Designing a minibinder against a transposase/IS protein

The target is a transposase/IS protein from Alphaproteobacteria.

Target sequence: MQRHEMMAALTGLGLKGMAGAFDEAVTTGLQRKRTTMEILADLLRAETTHRHAASIRTGWRQPSCRP

Starting binder sequence: MEEEIRELIKVALKLVKRYRKTGKVSKEEVKRFFRIRSRLASSKGVELPPFSFAKFSSNEELIDYIRISVTQILLLSAQ

This is the structural model for those sequences.
């Protein structure tokens, strides 16, 4: 799947922070031999930073539903 | 493989769009989404936690999990 298709998918799902960070997170993760879960954690942090204070209330209230 | 990833994304976007408009989720489309996810994870040799509606206290939590599941599949496909 092409990079721009992945970016459009993430943006359409409301994950603009992840879309902006996806290439760097994957590139850095492969260079440092990170697991998929570690890269996912980085993307979640990027999304949280992008949304800071204003946006994803559910993601902050109920962390027990996430690894 | 890429065709199934595109189908996964299509179903996820439909679920998110309906949730944004109505606050509701179609149980049949949720089941379809996780069937596709299961096939894609298997093709990469990865076992993901089984889906259960009972794990979620709200439709918003379920939709967030669907969003994250798409990201997870895209990561697996990029490796």
């Amino acid at each position: 799947m092409q990079r721009h298709e992945m970016m459009a998918a993430l943006t359409g799902l409301g994950l603009k922070g992840m879309a902006g960070a996806f290439d760097e997170a994957v590139t850095t993760g492969l260079q440092r031999k990170r697991t998929t879960m570690e890269i996912l954690a980085d993307l979640l942090r990027a999304e949280t930073t992008h949304r800071h204070a204003a946006s994803i209330r559910t993601g902050w209230r109920q962390p027990s539903c996430r690894p | 493989m890429e065709e199934e990833i595109r189908e996964l994304i299509k179903v996820a976007l439909k679920l998110v769009k309906r949730y944004r408009k109505t606050g509701k989720v179609s149980k049949e489309e949720v089941k379809r989404f996780f069937r596709i996810r299961s096939r894609l994870a298997s093709s990469k040799g990865v076992e993901l936690p089984p889906f259960s509606f009972a794990k979620f206290s709200s439709n918003e939590e379920l939709i967030d999990y669907i969003r994250i599941s798409v990201t997870q599949i895209l990561l697996l496909s990029a490796q």

All structures and binding outcomes here are computed predictions rather than measurements.

Is E60->Q predicted to make the starting binder stickier to the target? No, it is about equally sticky. Position 60, in the binder's third helix, has no lasting contact with the target as either glutamate or its uncharged counterpart, glutamine. The starting sequence remains the working design, the best so far and the basis for the next mutant.

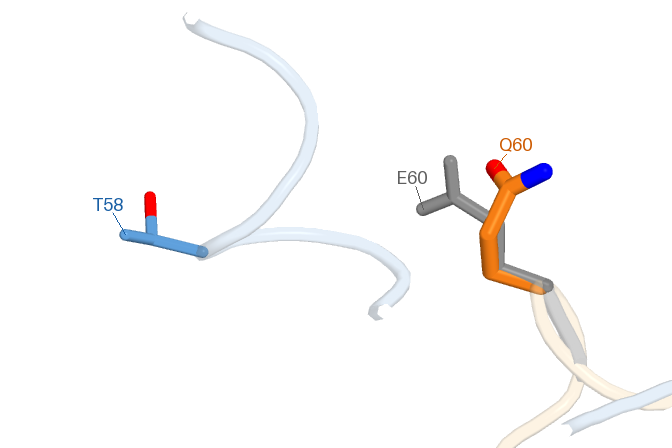
E60->Q is shown with target T58, with the old side chain gray, the new one orange and the target blue. Throughout, dashed lines are the polar contacts of just the one model drawn; a bond that most other predictions lack is treated as absent in the text.

Is the V16->H mutant expected to be a stronger binder than the working design, or a weaker one? Neither; it is about equivalent. In the first helix, V16 rests against target L13. Histidine keeps that contact and adds a hydrogen bond to the same residue's backbone, while binder R67 gains contacts with target L13 and G14. The extra contacts bring no clear benefit, and valine stays.

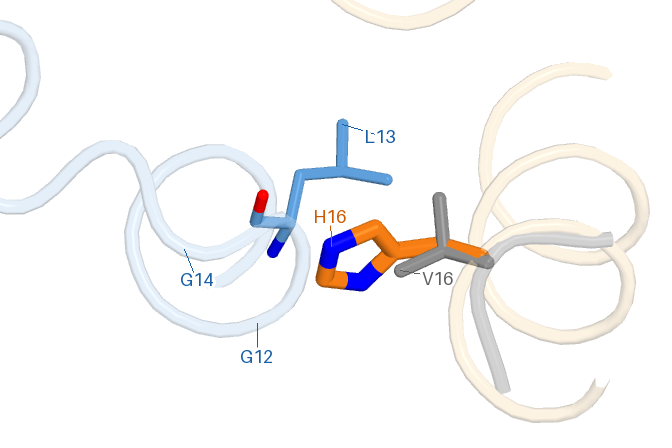
V16->H is shown with target G12, L13 and G14.

What is the net effect on predicted binding of E61->L with T71->S? A net loss. Both lie in the third helix, where position 61 has no stable target contact before or after. T71 sits against target M18 and L40, whereas the smaller serine reaches only M18, although binder Q72 and A78 pick up target L40 and M6, respectively. These contacts do not reveal which substitution is responsible, and both are dropped.

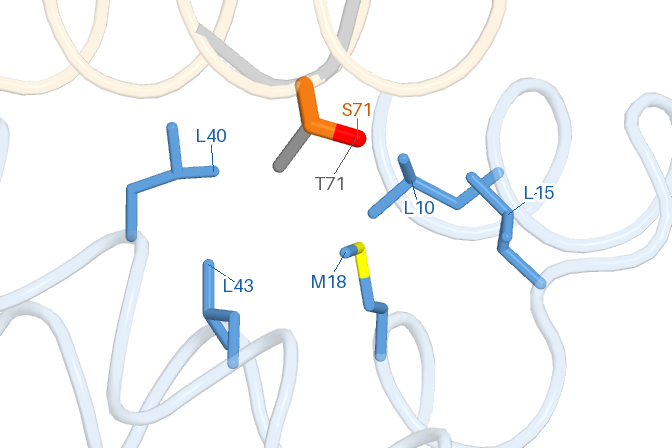
T71->S is shown among target L10, L15, M18, L40 and L43.

Does A12->Q with E61->D hurt or help modelled binding? It hurts greatly. A12, in the first helix, only grazes target L13, and binder E61 has no regular partner on the target. The mutant cannot be placed reliably, so its contacts are unknown. A larger, polar residue at 12 might disturb the binder's packing, but neither substitution is tested alone. Neither is kept.

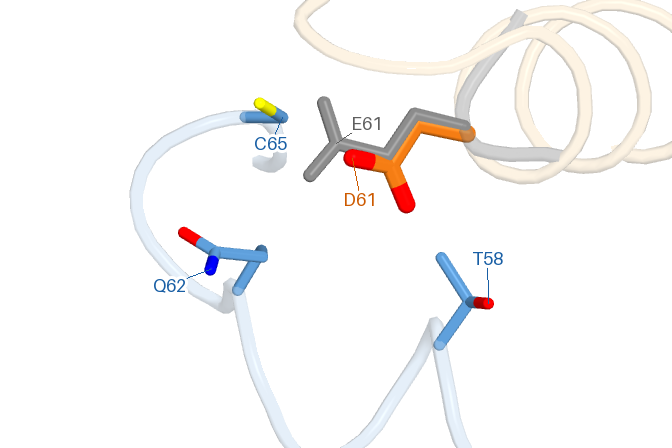
E61->D is overlaid on the working design's pose, with target T58, Q62 and C65.

Do I5->T and R20->E together make the binder stickier in the prediction? Yes, stickier. In the first helix, threonine keeps isoleucine's contact with target M1. R20 brushes target G12, L13 and G14, whereas glutamate makes no lasting contact, and binder R67 now leans on target L13. The charge reversal may matter, but the contacts offer no clear explanation. Both substitutions enter the working design.

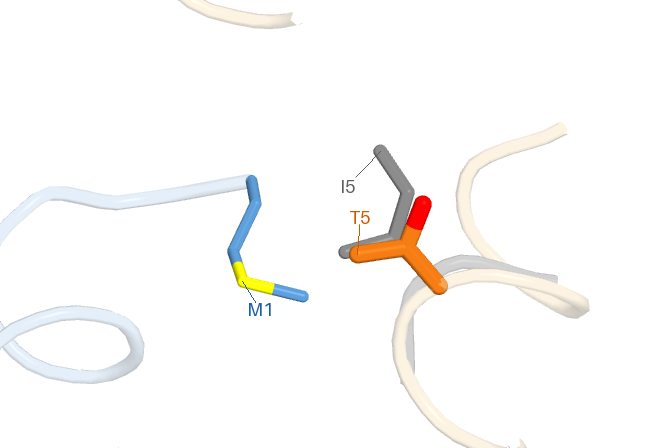
I5->T is shown beside target M1.

Which better describes the T71->P mutant, a stronger predicted binder or a weaker one? A much weaker one. Proline keeps threonine's contact with target M18 and trades target L40 for L10 and L15. It also lacks the backbone hydrogen needed for helical hydrogen bonding, so it may distort the third helix. Threonine stays.

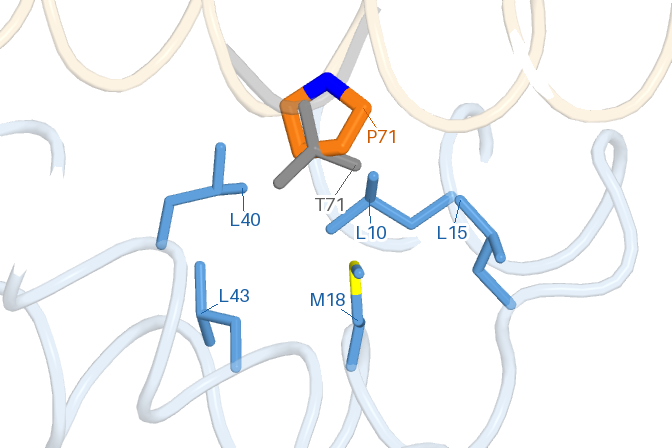
T71->P is shown among target L10, L15, M18, L40 and L43.

What is the net effect on computed binding of combining R6->K, I9->L, Q72->H and L75->Q? A large net loss. In the working design, R6 forms a salt bridge with target E5, I9 meets target M1 and A9, and Q72 meets target L40. Binder L75 nestles among target F22, T36, I39, L40 and L43. Polar glutamine in that greasy pocket is a plausible culprit, but the substitutions come together and the mutant's placement is uncertain. All are discarded.

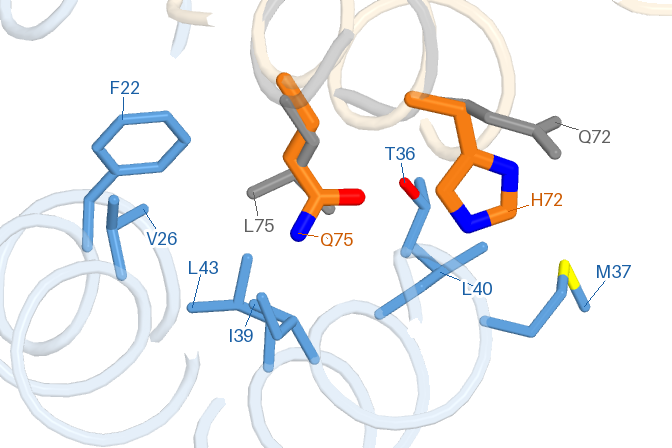
L75->Q and Q72->H are overlaid on the working design's pose, with target residues including F22, T36, I39, L40 and L43.

Does A78->L hurt or help predicted binding? It helps. Near the end of the third helix, alanine scarcely reaches target V26, while leucine lies against target M6, F22 and V26. The longer nonpolar side chain probably covers a hydrophobic patch that alanine leaves open. Binder Q79 also settles against target T36, although binder L74 loses target F22. L78 joins the working design.

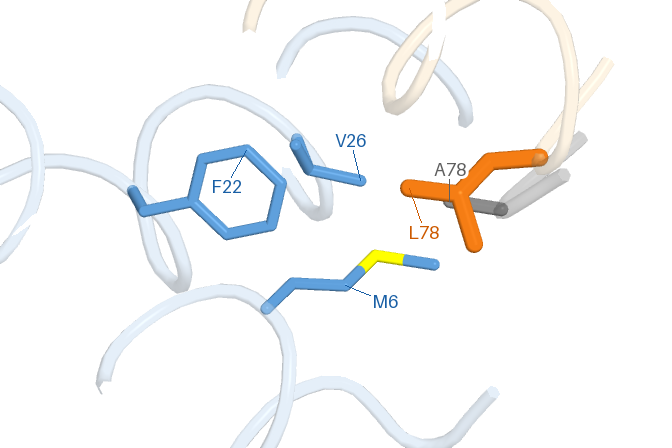
A78->L is shown with target M6, F22 and V26.

Is L74->I with L76->A expected to make the binder stickier? No, less sticky. In the third helix, L74 contacts target M6 and L10; isoleucine keeps M6 but exchanges L10 for target M1 and F22. Alanine at 76 nearly loses leucine's contact with target T36. Binder L75 also loses T36, and binder L78 loses target F22. Looser packing here may explain the decline, and the pair is dropped.

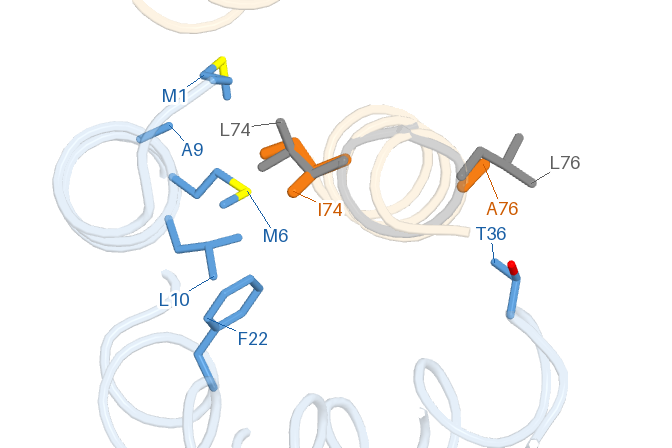
L74->I and L76->A are shown with target M1, M6, A9, L10, F22 and T36.

Is the mutant carrying V16->I and R67->Q modelled as a stronger binder or a weaker one? Neither; it comes out about level. Isoleucine touches target L13 as valine does. In the third helix, glutamine preserves arginine's hydrogen bond to the target L13 backbone and its contact with target L15. It also removes a positive charge near target R51, while binder L13 loses target G12. The working design is unchanged.

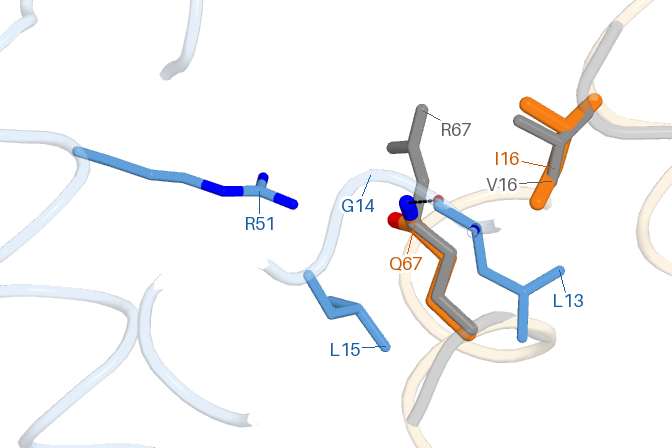
R67->Q and V16->I are shown with target L13, G14, L15 and R51.

What net effect does T71->I have on predicted binding? A large loss. Isoleucine retains target M18 and L40 and adds target L10 and L15, but binder L74 loses its own contact with L10. The bulkier side chain may crowd this spot despite touching more residues. It is not adopted.

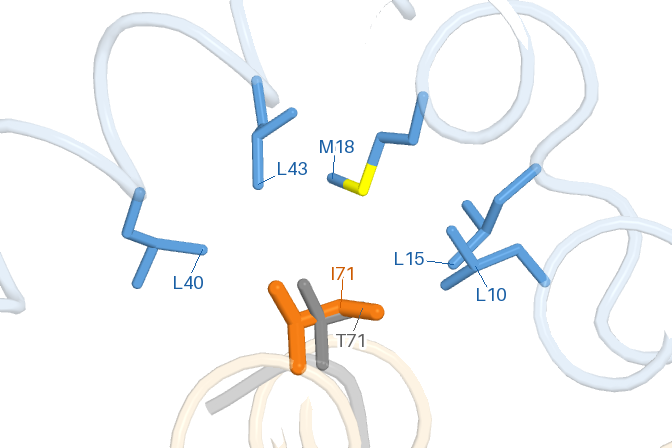
T71->I is shown among target L10, L15, M18, L40 and L43.

Does T71->V hurt or help computed binding? It hurts greatly. Valine is close to threonine in shape, with a methyl in place of the hydroxyl, and meets the same target residues, M18 and L40. Yet binder L74 again loses target L10, and binder D64 loses a salt bridge with target R51. A fully nonpolar branch may shift how the helix sits, though the contacts at 71 do not explain the loss. Threonine is retained.

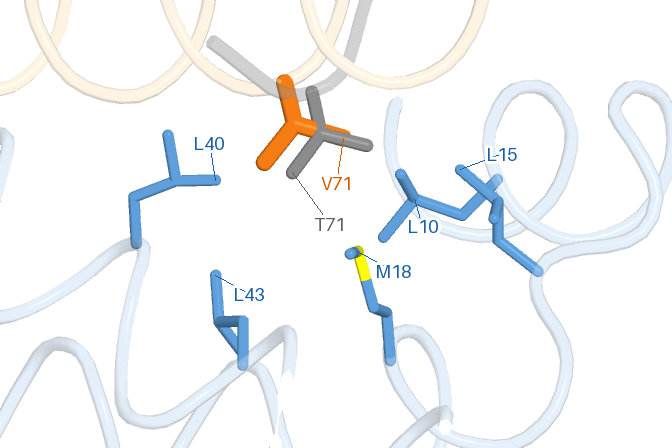
T71->V is shown among target L10, L15, M18, L40 and L43.

Does T71->A make the binder stickier in the model? No, about equally sticky. Alanine keeps target M18 and gives up target L40, so neither the L40 contact nor threonine's hydroxyl appears essential. The position seems to tolerate a small, helix-friendly residue better than a branched hydrophobic one. The working design keeps T71.

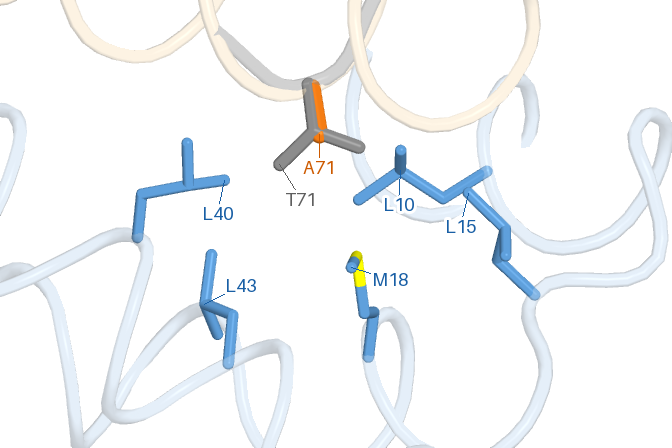
T71->A is shown among target L10, L15, M18, L40 and L43.

Does Q72->H alone give a stronger predicted binder or a weaker one? Neither; the two are comparable. Glutamine and histidine both lie against target L40 from the third helix, so the ring apparently adds little. The substitution is not carried forward from this mutant.

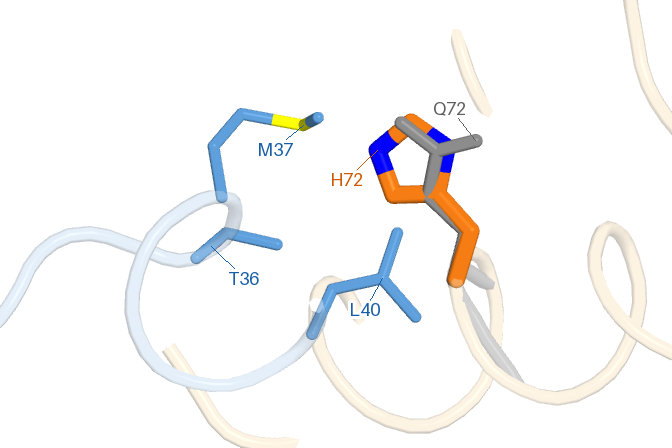
Q72->H is shown with target T36, M37 and L40.

What is the net effect on expected binding of I9->A with L78->F? A large net loss. I9 presses against target M1 and A9 from the first helix, and alanine hardly reaches either. Phenylalanine at 78 meets target M6, F22 and V26 as leucine does, but binder Q79 no longer rests against target T36. Lost packing at 9, extra bulk at 78 or both could be responsible. Neither is kept.

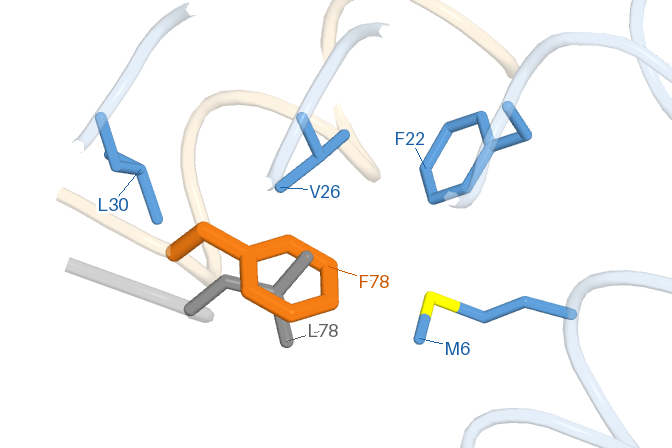
L78->F is shown with target M6, F22, V26 and L30.

Do the binder substitutions M1->S, E4->L, Q72->H and L74->F together hurt or help predicted binding? They help. Binder positions 1 and 4 have no lasting target contact before or after, and 72 still meets target L40. Where L74 touches target M6 and L10, the broad phenylalanine ring also reaches target M1, A9 and F22. Fuller hydrophobic packing is a likely explanation, although L74->F is not tested alone. Binder E2 loses its hydrogen bond to the target M1 backbone and sits near the like-charged target E5. All four substitutions enter the working design.

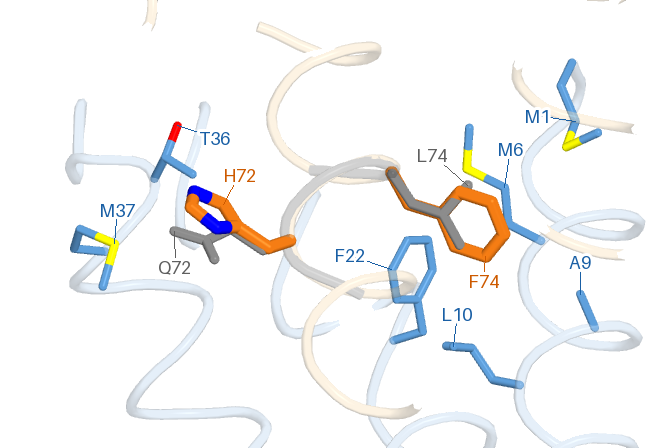
L74->F and Q72->H are shown with target M1, M6, A9, L10, F22, T36 and M37.

Are E2->K, R6->K, L75->F and S77->E together predicted to make the binder stickier? No, far less sticky. Both lysines give up packing against target M1, though K6 preserves the salt bridge with target E5. Phenylalanine at 75 trades target F22 for V26, and glutamate at 77 loses serine's faint contact with target M6. Binder I68, F74 and L76 lose target L40, F22 and T36, respectively. The ring at 75 may be pushing the third helix out of place, but its role is not isolated. None is kept.

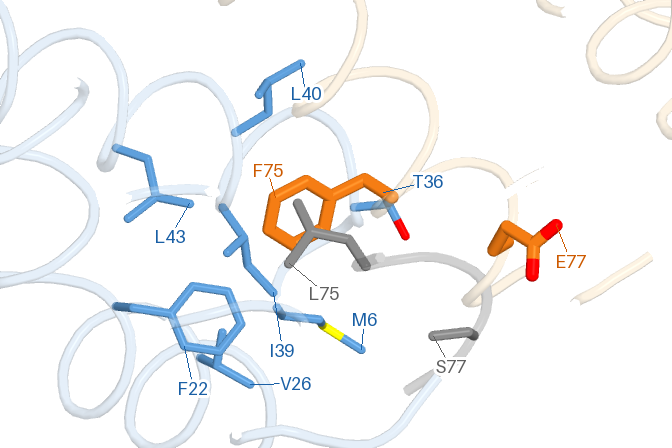
L75->F and S77->E are shown with target M6, F22, V26, T36, I39, L40 and L43.

The best design overall carries M1->S, E4->L, I5->T, R20->E, Q72->H, L74->F and A78->L. It is predicted to bind far better than the starting sequence, with a confidently modelled interface.

Final binder sequence: SEELTRELIKVALKLVKRYEKTGKVSKEEVKRFFRIRSRLASSKGVELPPFSFAKFSSNEELIDYIRISVTHIFLLSLQ

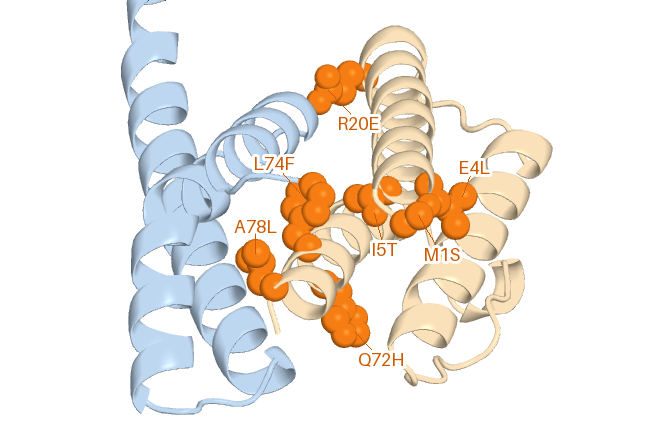
The final complex is shown with the target pale blue, the binder pale orange and side chains that differ from the start as orange spheres.

The predictions favor a binder whose third helix fits hydrophobic side chains closely against this target's helices. That means phenylalanine at 74 against target M1, M6, A9, L10 and F22, leucine at 75 in the pocket around target F22, I39, L40 and L43, and leucine at 78 over target M6, F22 and V26. Only the gain at 78 is traced to a single substitution. Binder I68, V70 and L76 extend this nonpolar face, while 71 does best with threonine or alanine.

From the first helix, the favored design sets I9 against target M1 and A9, and V16 against target L13. Polar contacts complete the interface: binder R6 and D64 pair with target E5 and R51, respectively, arginine or glutamine at 67 bonds to the target L13 backbone, and binder Q79 bonds to target T36.

The predictions argue most directly against proline, valine or isoleucine at binder position 71. Combined mutants also suggest avoiding glutamine or phenylalanine at 75, alanine at 9 or 76, isoleucine at 74, phenylalanine at 78 and glutamine at 12, though none of these is tested alone.